# A nanobody at the helical face of an HPt domain

The target, an HPt domain-containing protein from Colwelliaceae (possibly just one domain of it): MALTQHHHIDLTLINGYLEALDIVVIQQMLDLYIQQSELNLTAINSAVVNADQKTWQEQCHKMKGSAASAGLSQVHQKLILLEKSTEDSEIKAQHLHELRLLNQQAVAAFQQWLKEQ

The starting nanobody (VHH): EVQLVESGGGVVQPGGSLRLSCAASGFTFSEYFLYWYRQAAGIERELIASILSGDRTYYVDSVKGRFTISRDNSENTMYLQMNSLRAEDTGLYYCTAFQDSAFADTGPAKQYWGQGTLVTVSS

Here is the predicted structure of the unmutated complex.
Amino acid sequence: MALTQHHHIDLTLINGYLEALDIVVIQQMLDLYIQQSELNLTAINSAVVNADQKTWQEQCHKMKGSAASAGLSQVHQKLILLEKSTEDSEIKAQHLHELRLLNQQAVAAFQQWLKEQ
Amino acid sequence: EVQLVESGGGVVQPGGSLRLSCAASGFTFSEYFLYWYRQAAGIERELIASILSGDRTYYVDSVKGRFTISRDNSENTMYLQMNSLRAEDTGLYYCTAFQDSAFADTGPAKQYWGQGTLVTVSS
């Protein structure tokens, strides 16, 4: 449990933000990350359905930056692997399913970490 | 190149009002979460108000109902309307911007701080 939560969150980055900012700011960042990530995942799903490689790459790239800056390390790593994939739609759909689950797990771990602060 | 400049501080009696402004140059407010902090003498800075990208707001309990944060994106300016001022509101007021991660590239989200404007509430 604790090692899994540690691997989901880049605590060095988050603690860097907290040197000048407050835990409330980090809570607000995560809340808005959740909203934006749902928009990204919806657009990625549409890109898979339409075989739209350009939209796949653009939305994976956007979500990759958001995940990195919000400190979601494993989501960031998954998106590094996915961004330039040219695999067929069925394989991309499987990756998208895994990405959704990983994002849910990372958000839950971050929310639990926030409660402990 | 990037600047946040606060203005509107001054001396006011208890029960009075002030309106602080924070003007940005070198970046676009709509990509940032915006905050007011204050620092009383001998105390660490404390967050007092936030305004997020959807104009959602947050206030600490000590200022709720008395202070209102707002922004005008066309002027790249944020405001803090302070009513019913009390002696304990005295301090240096800073505006702060923290980049919405949706607009950040793969690096850390950027943050910027103003130099502060002094508010003194005294009889």

The site is almost entirely helical. Along one stretch, the nanobody's CDR1, CDR2 and framework meet target residues including D22, V24, V25, Q28 and L32. CDR3 lies against target Y17, L21 and M29 and reaches a second stretch around target S66 and S69. Numbering is sequential along each chain and follows no antibody scheme, and residues belong to the nanobody unless marked as the target's.

All structures and binding changes here are predictions of a computational model, not experimental observations. Each round tests a mutation in the best design so far, called the template, and only improvements carry forward.

## The CDR3 loop and the neighboring CDR1

Round 1 makes Q111I near the end of CDR3, which is predicted to stabilize the complex. Glutamine rests against target L21, whereas isoleucine also reaches target Y17, and a nonpolar side chain probably suits this hydrophobic patch better. The gain comes even though Y35 loses its hydrogen bond to target Q28 and W113 loses contact with target A20 and L21. I111 enters the template.

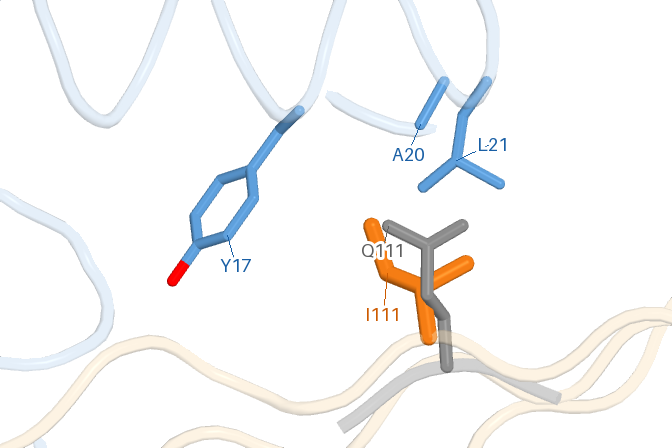
Q111I beside target Y17, A20 and L21, with the old side chain in gray, the new one in orange and target residues in blue. Throughout, dashed lines are the polar contacts of just the one model drawn; the text goes by what most predictions agree on, which may be fewer bonds.

In round 2, Y35R in CDR1 has a strongly negative predicted effect. Tyrosine lies against target V25, and a charged group may be a poor partner for that valine. The model cannot place the variant reliably, so its contacts are unknown.

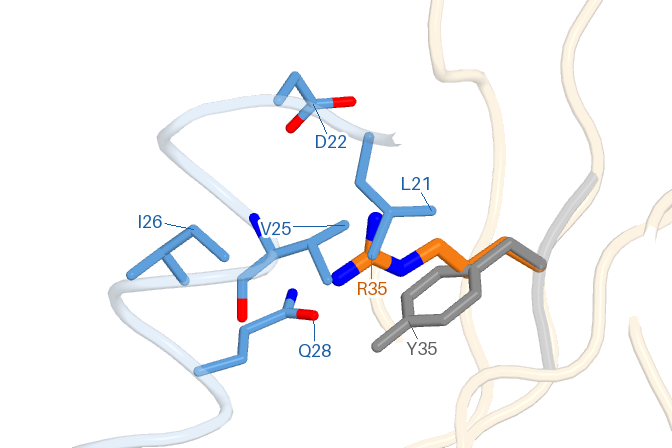
Y35R laid onto the template's pose, with target L21, D22, V25, I26 and Q28.

Round 3 tries S101R in CDR3, and it is predicted to destabilize the complex greatly. Serine touches target S66 and forms a backbone hydrogen bond with it. Arginine trades these for contacts with target M29, S69 and A70. Elsewhere, W113 regains target L21 and L47 loses target D22. A plausible cost is placing a charge among neighbors that cannot balance it.

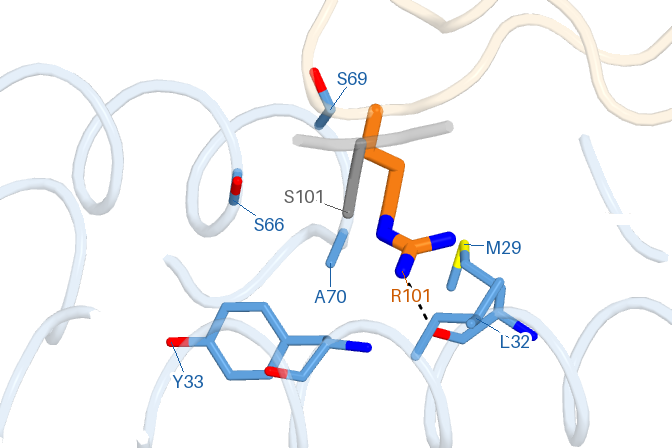
S101R with target M29, L32, Y33, S66, S69 and A70.

Round 4, A109G in CDR3, is predicted to be about neutral. Glycine keeps the backbone hydrogen bond to target Y17 but gives up alanine's packing against that residue, so the methyl group seems to add little. The template keeps alanine.

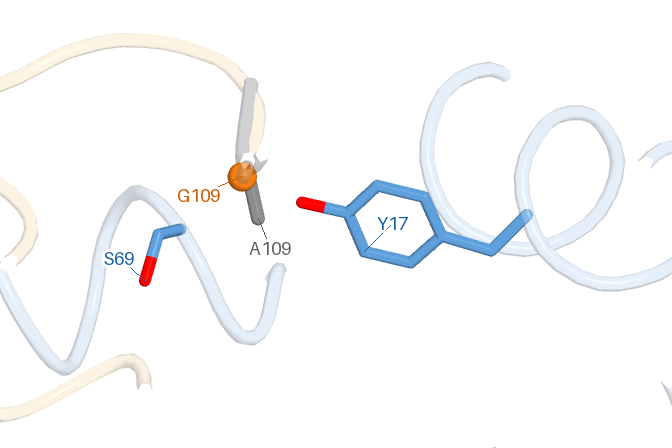
A109G with target Y17 and S69.

At the same position, round 5 tests A109V, and the predicted effect is strongly negative. No dependable bound arrangement emerges. Since alanine and glycine both allow the backbone bond to target Y17, branched valine may be too bulky for such a close approach.

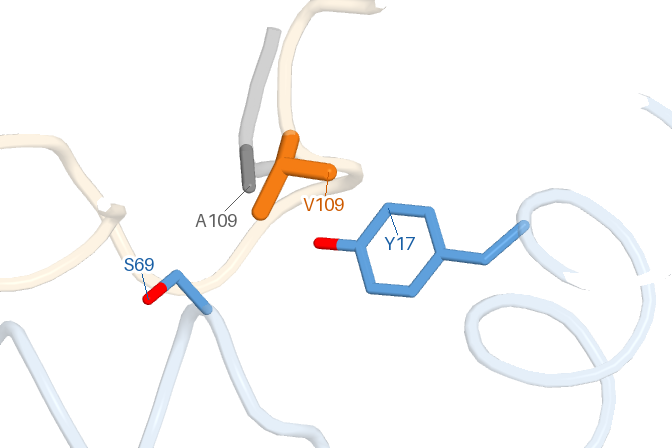
A109V laid onto the template's pose, with target Y17 and S69.

Round 6 introduces A104L, also in CDR3, and is predicted to destabilize the complex severely. Alanine only grazes target G65 and S69, and leucine likewise just brushes those residues and target S66. These faint contacts do not explain so large a penalty.

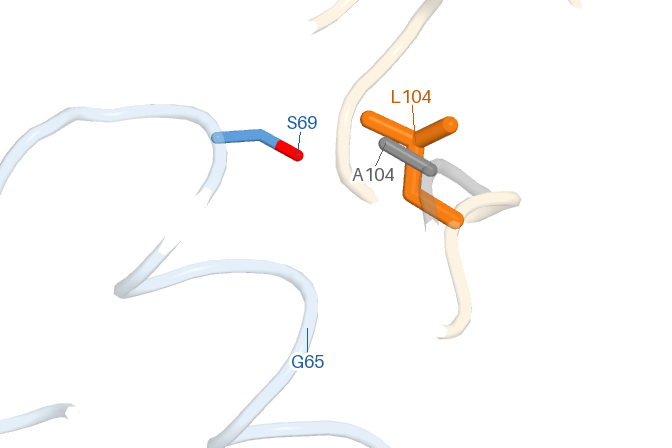
A104L with target G65 and S69.

Back in CDR1, round 7 makes F33R, with a large negative predicted effect. Phenylalanine sits against target L32, while the arginine variant cannot be positioned with confidence. Exchanging an aromatic ring for a charge beside leucine probably sacrifices a useful hydrophobic contact.

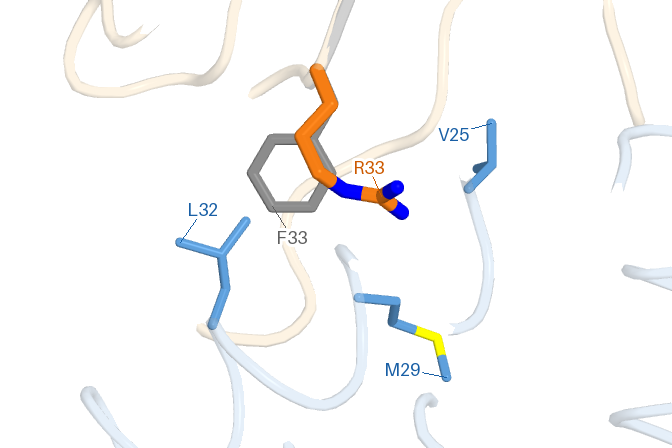
F33R laid onto the template's pose, with target V25, M29 and L32.

## The center of the site and the CDR2 edge

In round 8, F98M in CDR3 is predicted to destabilize the complex strongly. Phenylalanine spans target Y17, L21, V25 and M29. Methionine keeps all but target V25, and W113 picks up target L21. Both side chains are nonpolar, which suggests that the ring's breadth and rigidity matter here.

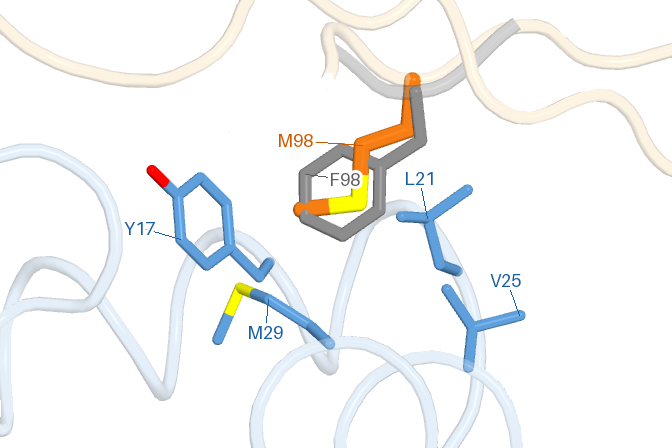
F98M with target Y17, L21, V25 and M29.

Round 9 moves to CDR2 with R56L, which leaves predicted stability about the same. Arginine's hydrogen bond to target Q35 disappears, and leucine finds no lasting partner. That bond may be worth little, as is common where water can substitute. R56 stays.

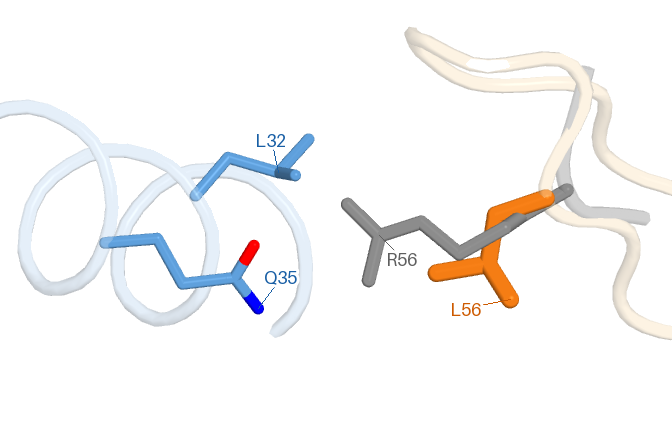
R56L with target L32 and Q35.

Round 10 tries R56W, and the predicted effect is again neutral. Tryptophan also loses the bond to target Q35 without settling against the target. Extra hydrophobic surface apparently brings nothing if it has nowhere to sit, and the template is unchanged.

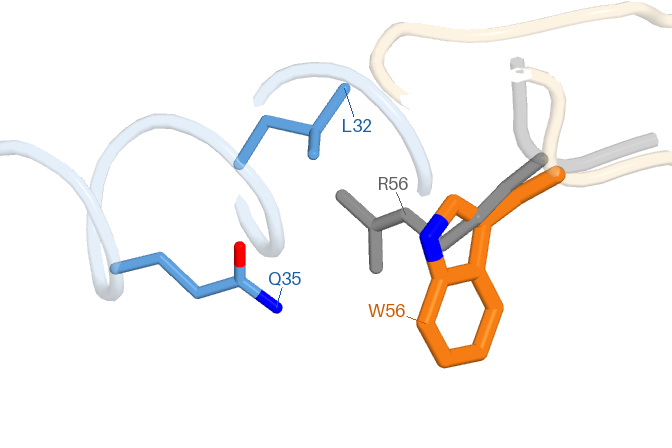
R56W with target L32 and Q35.

Round 11 returns to CDR3 with S101L, which is predicted to stabilize the complex. Serine's backbone hydrogen bond to target S66 is lost, but leucine nestles among target M29, Y33, S66, S69 and A70, and L47 gains target V25. Arginine reaches some of the same residues in round 3, so the difference probably lies in filling this recess with a compact, uncharged group. L101 joins I111 in the template.

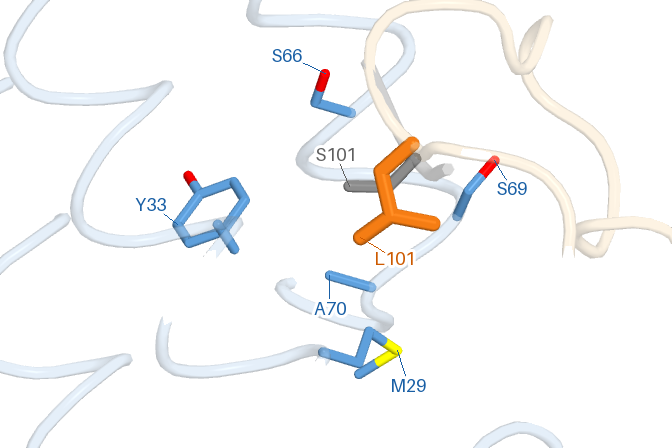
S101L with target M29, Y33, S66, S69 and A70.

For F98I in round 12, the predicted effect is strongly negative. Isoleucine retains target L21 and M29 but misses target Y17 and V25. Elsewhere, L47 loses target V25, S50 its hydrogen bond to target Q28, and W113 its bond to the backbone of target A20. The shorter, branched side chain seems unable to replace the ring, and the wider interface may shift as a result.

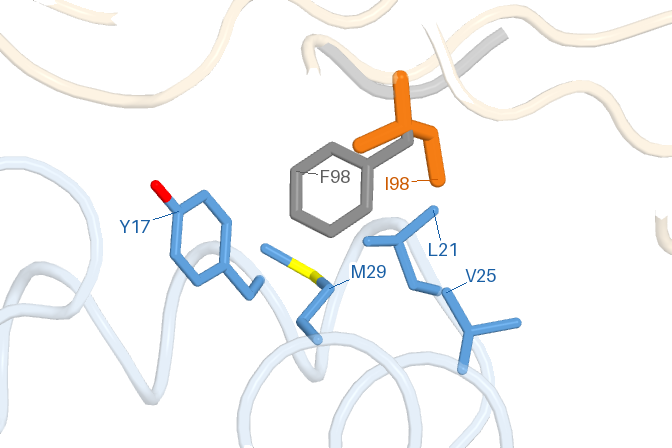
F98I with target Y17, L21, V25 and M29.

Round 13 tests R56H, with essentially no predicted change. In this template, arginine only skims target L32 and Q35, and histidine makes no persistent contact. Together with leucine and tryptophan, this points to a tolerant edge position. Arginine remains.

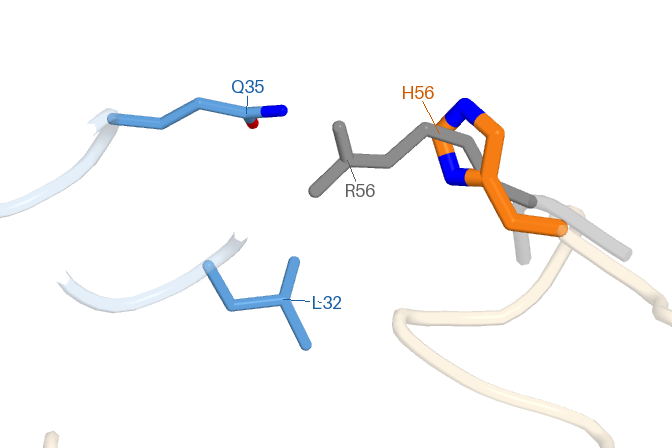
R56H with target L32 and Q35.

## The hydrophobic strip and the CDR3 rim

Round 14 makes I111L, which is predicted to destabilize the complex. Leucine keeps target L21 but loses target Y17, and W113 loses its hydrogen bond to the backbone of target A20. Glutamine also misses that tyrosine, so isoleucine's advantage probably depends on its shape as well as its nonpolar character.

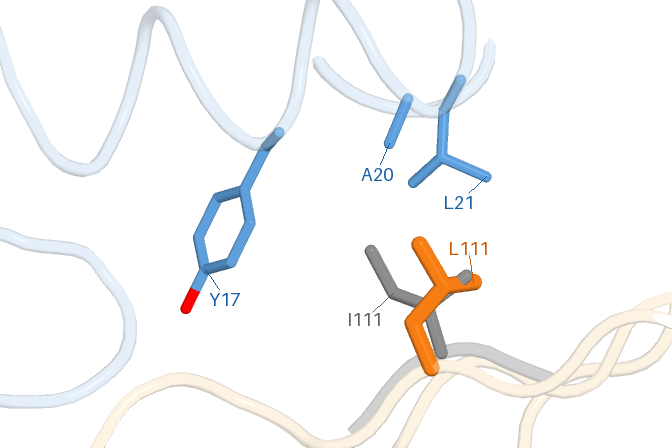
I111L with target Y17, A20 and L21.

In round 15, Y35D has a large negative predicted effect. Aspartate hardly reaches target V25, against which tyrosine rests. Hydrogen bonds also vanish from Y37 to target D22, from S50 to target Q28 and from W113 to the backbone of target A20. With both charges faring badly, this position appears to prefer a large neutral side chain.

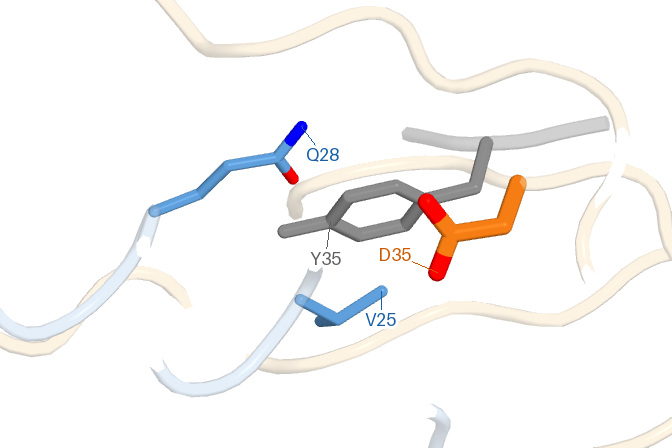
Y35D with target V25 and Q28.

Round 16 tries F98K and is predicted to destabilize the complex greatly. Lysine still touches target L21 and M29, but it loses target Y17 and V25 and brings a charge into nonpolar surroundings. Every replacement tried here loses target V25, supporting the idea that the ring is needed to span the patch.

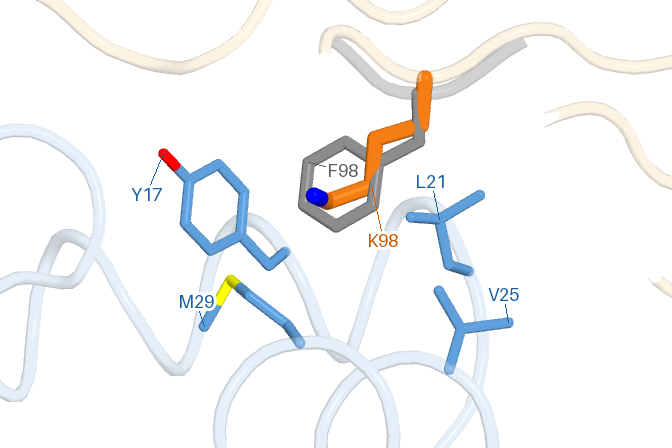
F98K with target Y17, L21, V25 and M29.

Round 17 makes F33W in CDR1, and the predicted effect is positive. In the template, phenylalanine contacts only target L32, whereas tryptophan extends to target M29 as well. Unlike arginine, the larger ring system likely extends the hydrophobic contact along this helix. W33 enters the template.

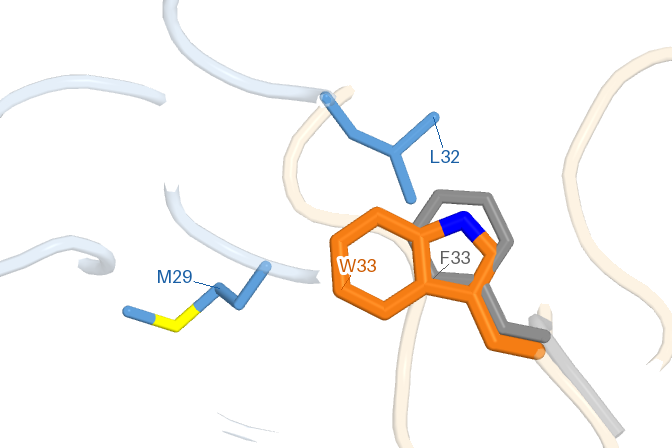
F33W with target M29 and L32.

Round 18, D105E in CDR3, is predicted to leave stability about level. Aspartate's backbone hydrogen bond to target S69 gives way to a hydrogen bond between the longer glutamate and target H61. The exchange appears even, and D105 stays.

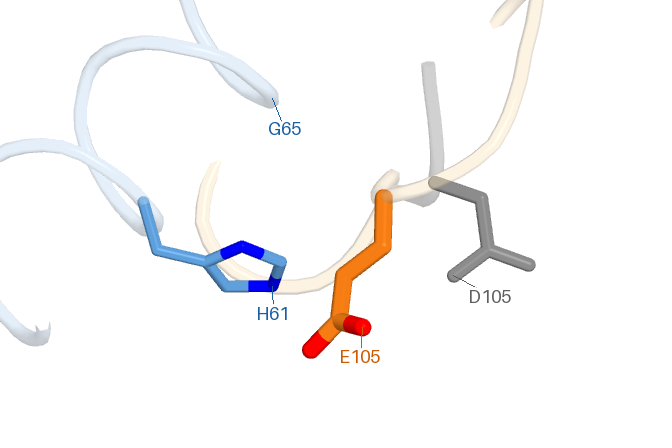
D105E with target H61 and G65.

## The interface as a whole

The best design carries F33W, S101L and Q111I, and is predicted to form a far more stable complex than the starting nanobody, with a confidently modelled interface.

Its sequence: EVQLVESGGGVVQPGGSLRLSCAASGFTFSEYWLYWYRQAAGIERELIASILSGDRTYYVDSVKGRFTISRDNSENTMYLQMNSLRAEDTGLYYCTAFQDLAFADTGPAKIYWGQGTLVTVSS

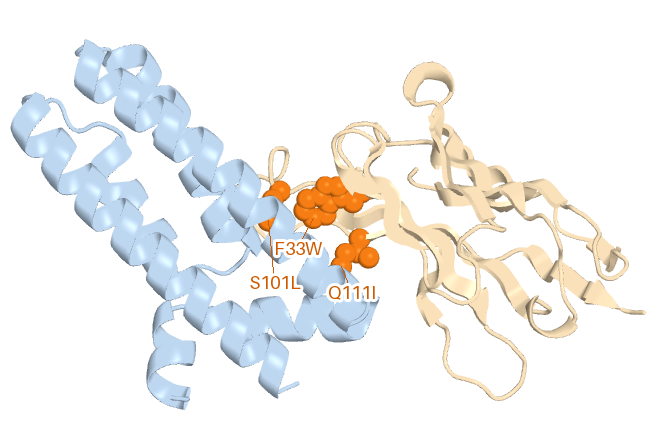
The whole final complex, with the target in pale blue, the nanobody in pale orange and the side chains changed by F33W, S101L and Q111I as orange spheres.

The predictions favor closely fitting hydrophobic side chains along the target strip of Y17, L21, V25, M29 and L32. They prefer aromatic rings at the center: phenylalanine at nanobody position 98, tyrosine at 35 and tryptophan at 33. Isoleucine at 111 bridges target Y17 and L21, while leucine at 101 fills the recess between the two helical stretches.

Positions 104 and 109 are best kept small, with alanine at 104 and alanine or glycine at 109. Position 56 tolerates varied side chains, and 105 accepts either acidic residue. The predictions argue against the charged replacements tried at 33, 35, 98 and 101, against added bulk at 104 and 109, and against treating nonpolar residues as interchangeable at 98 and 111.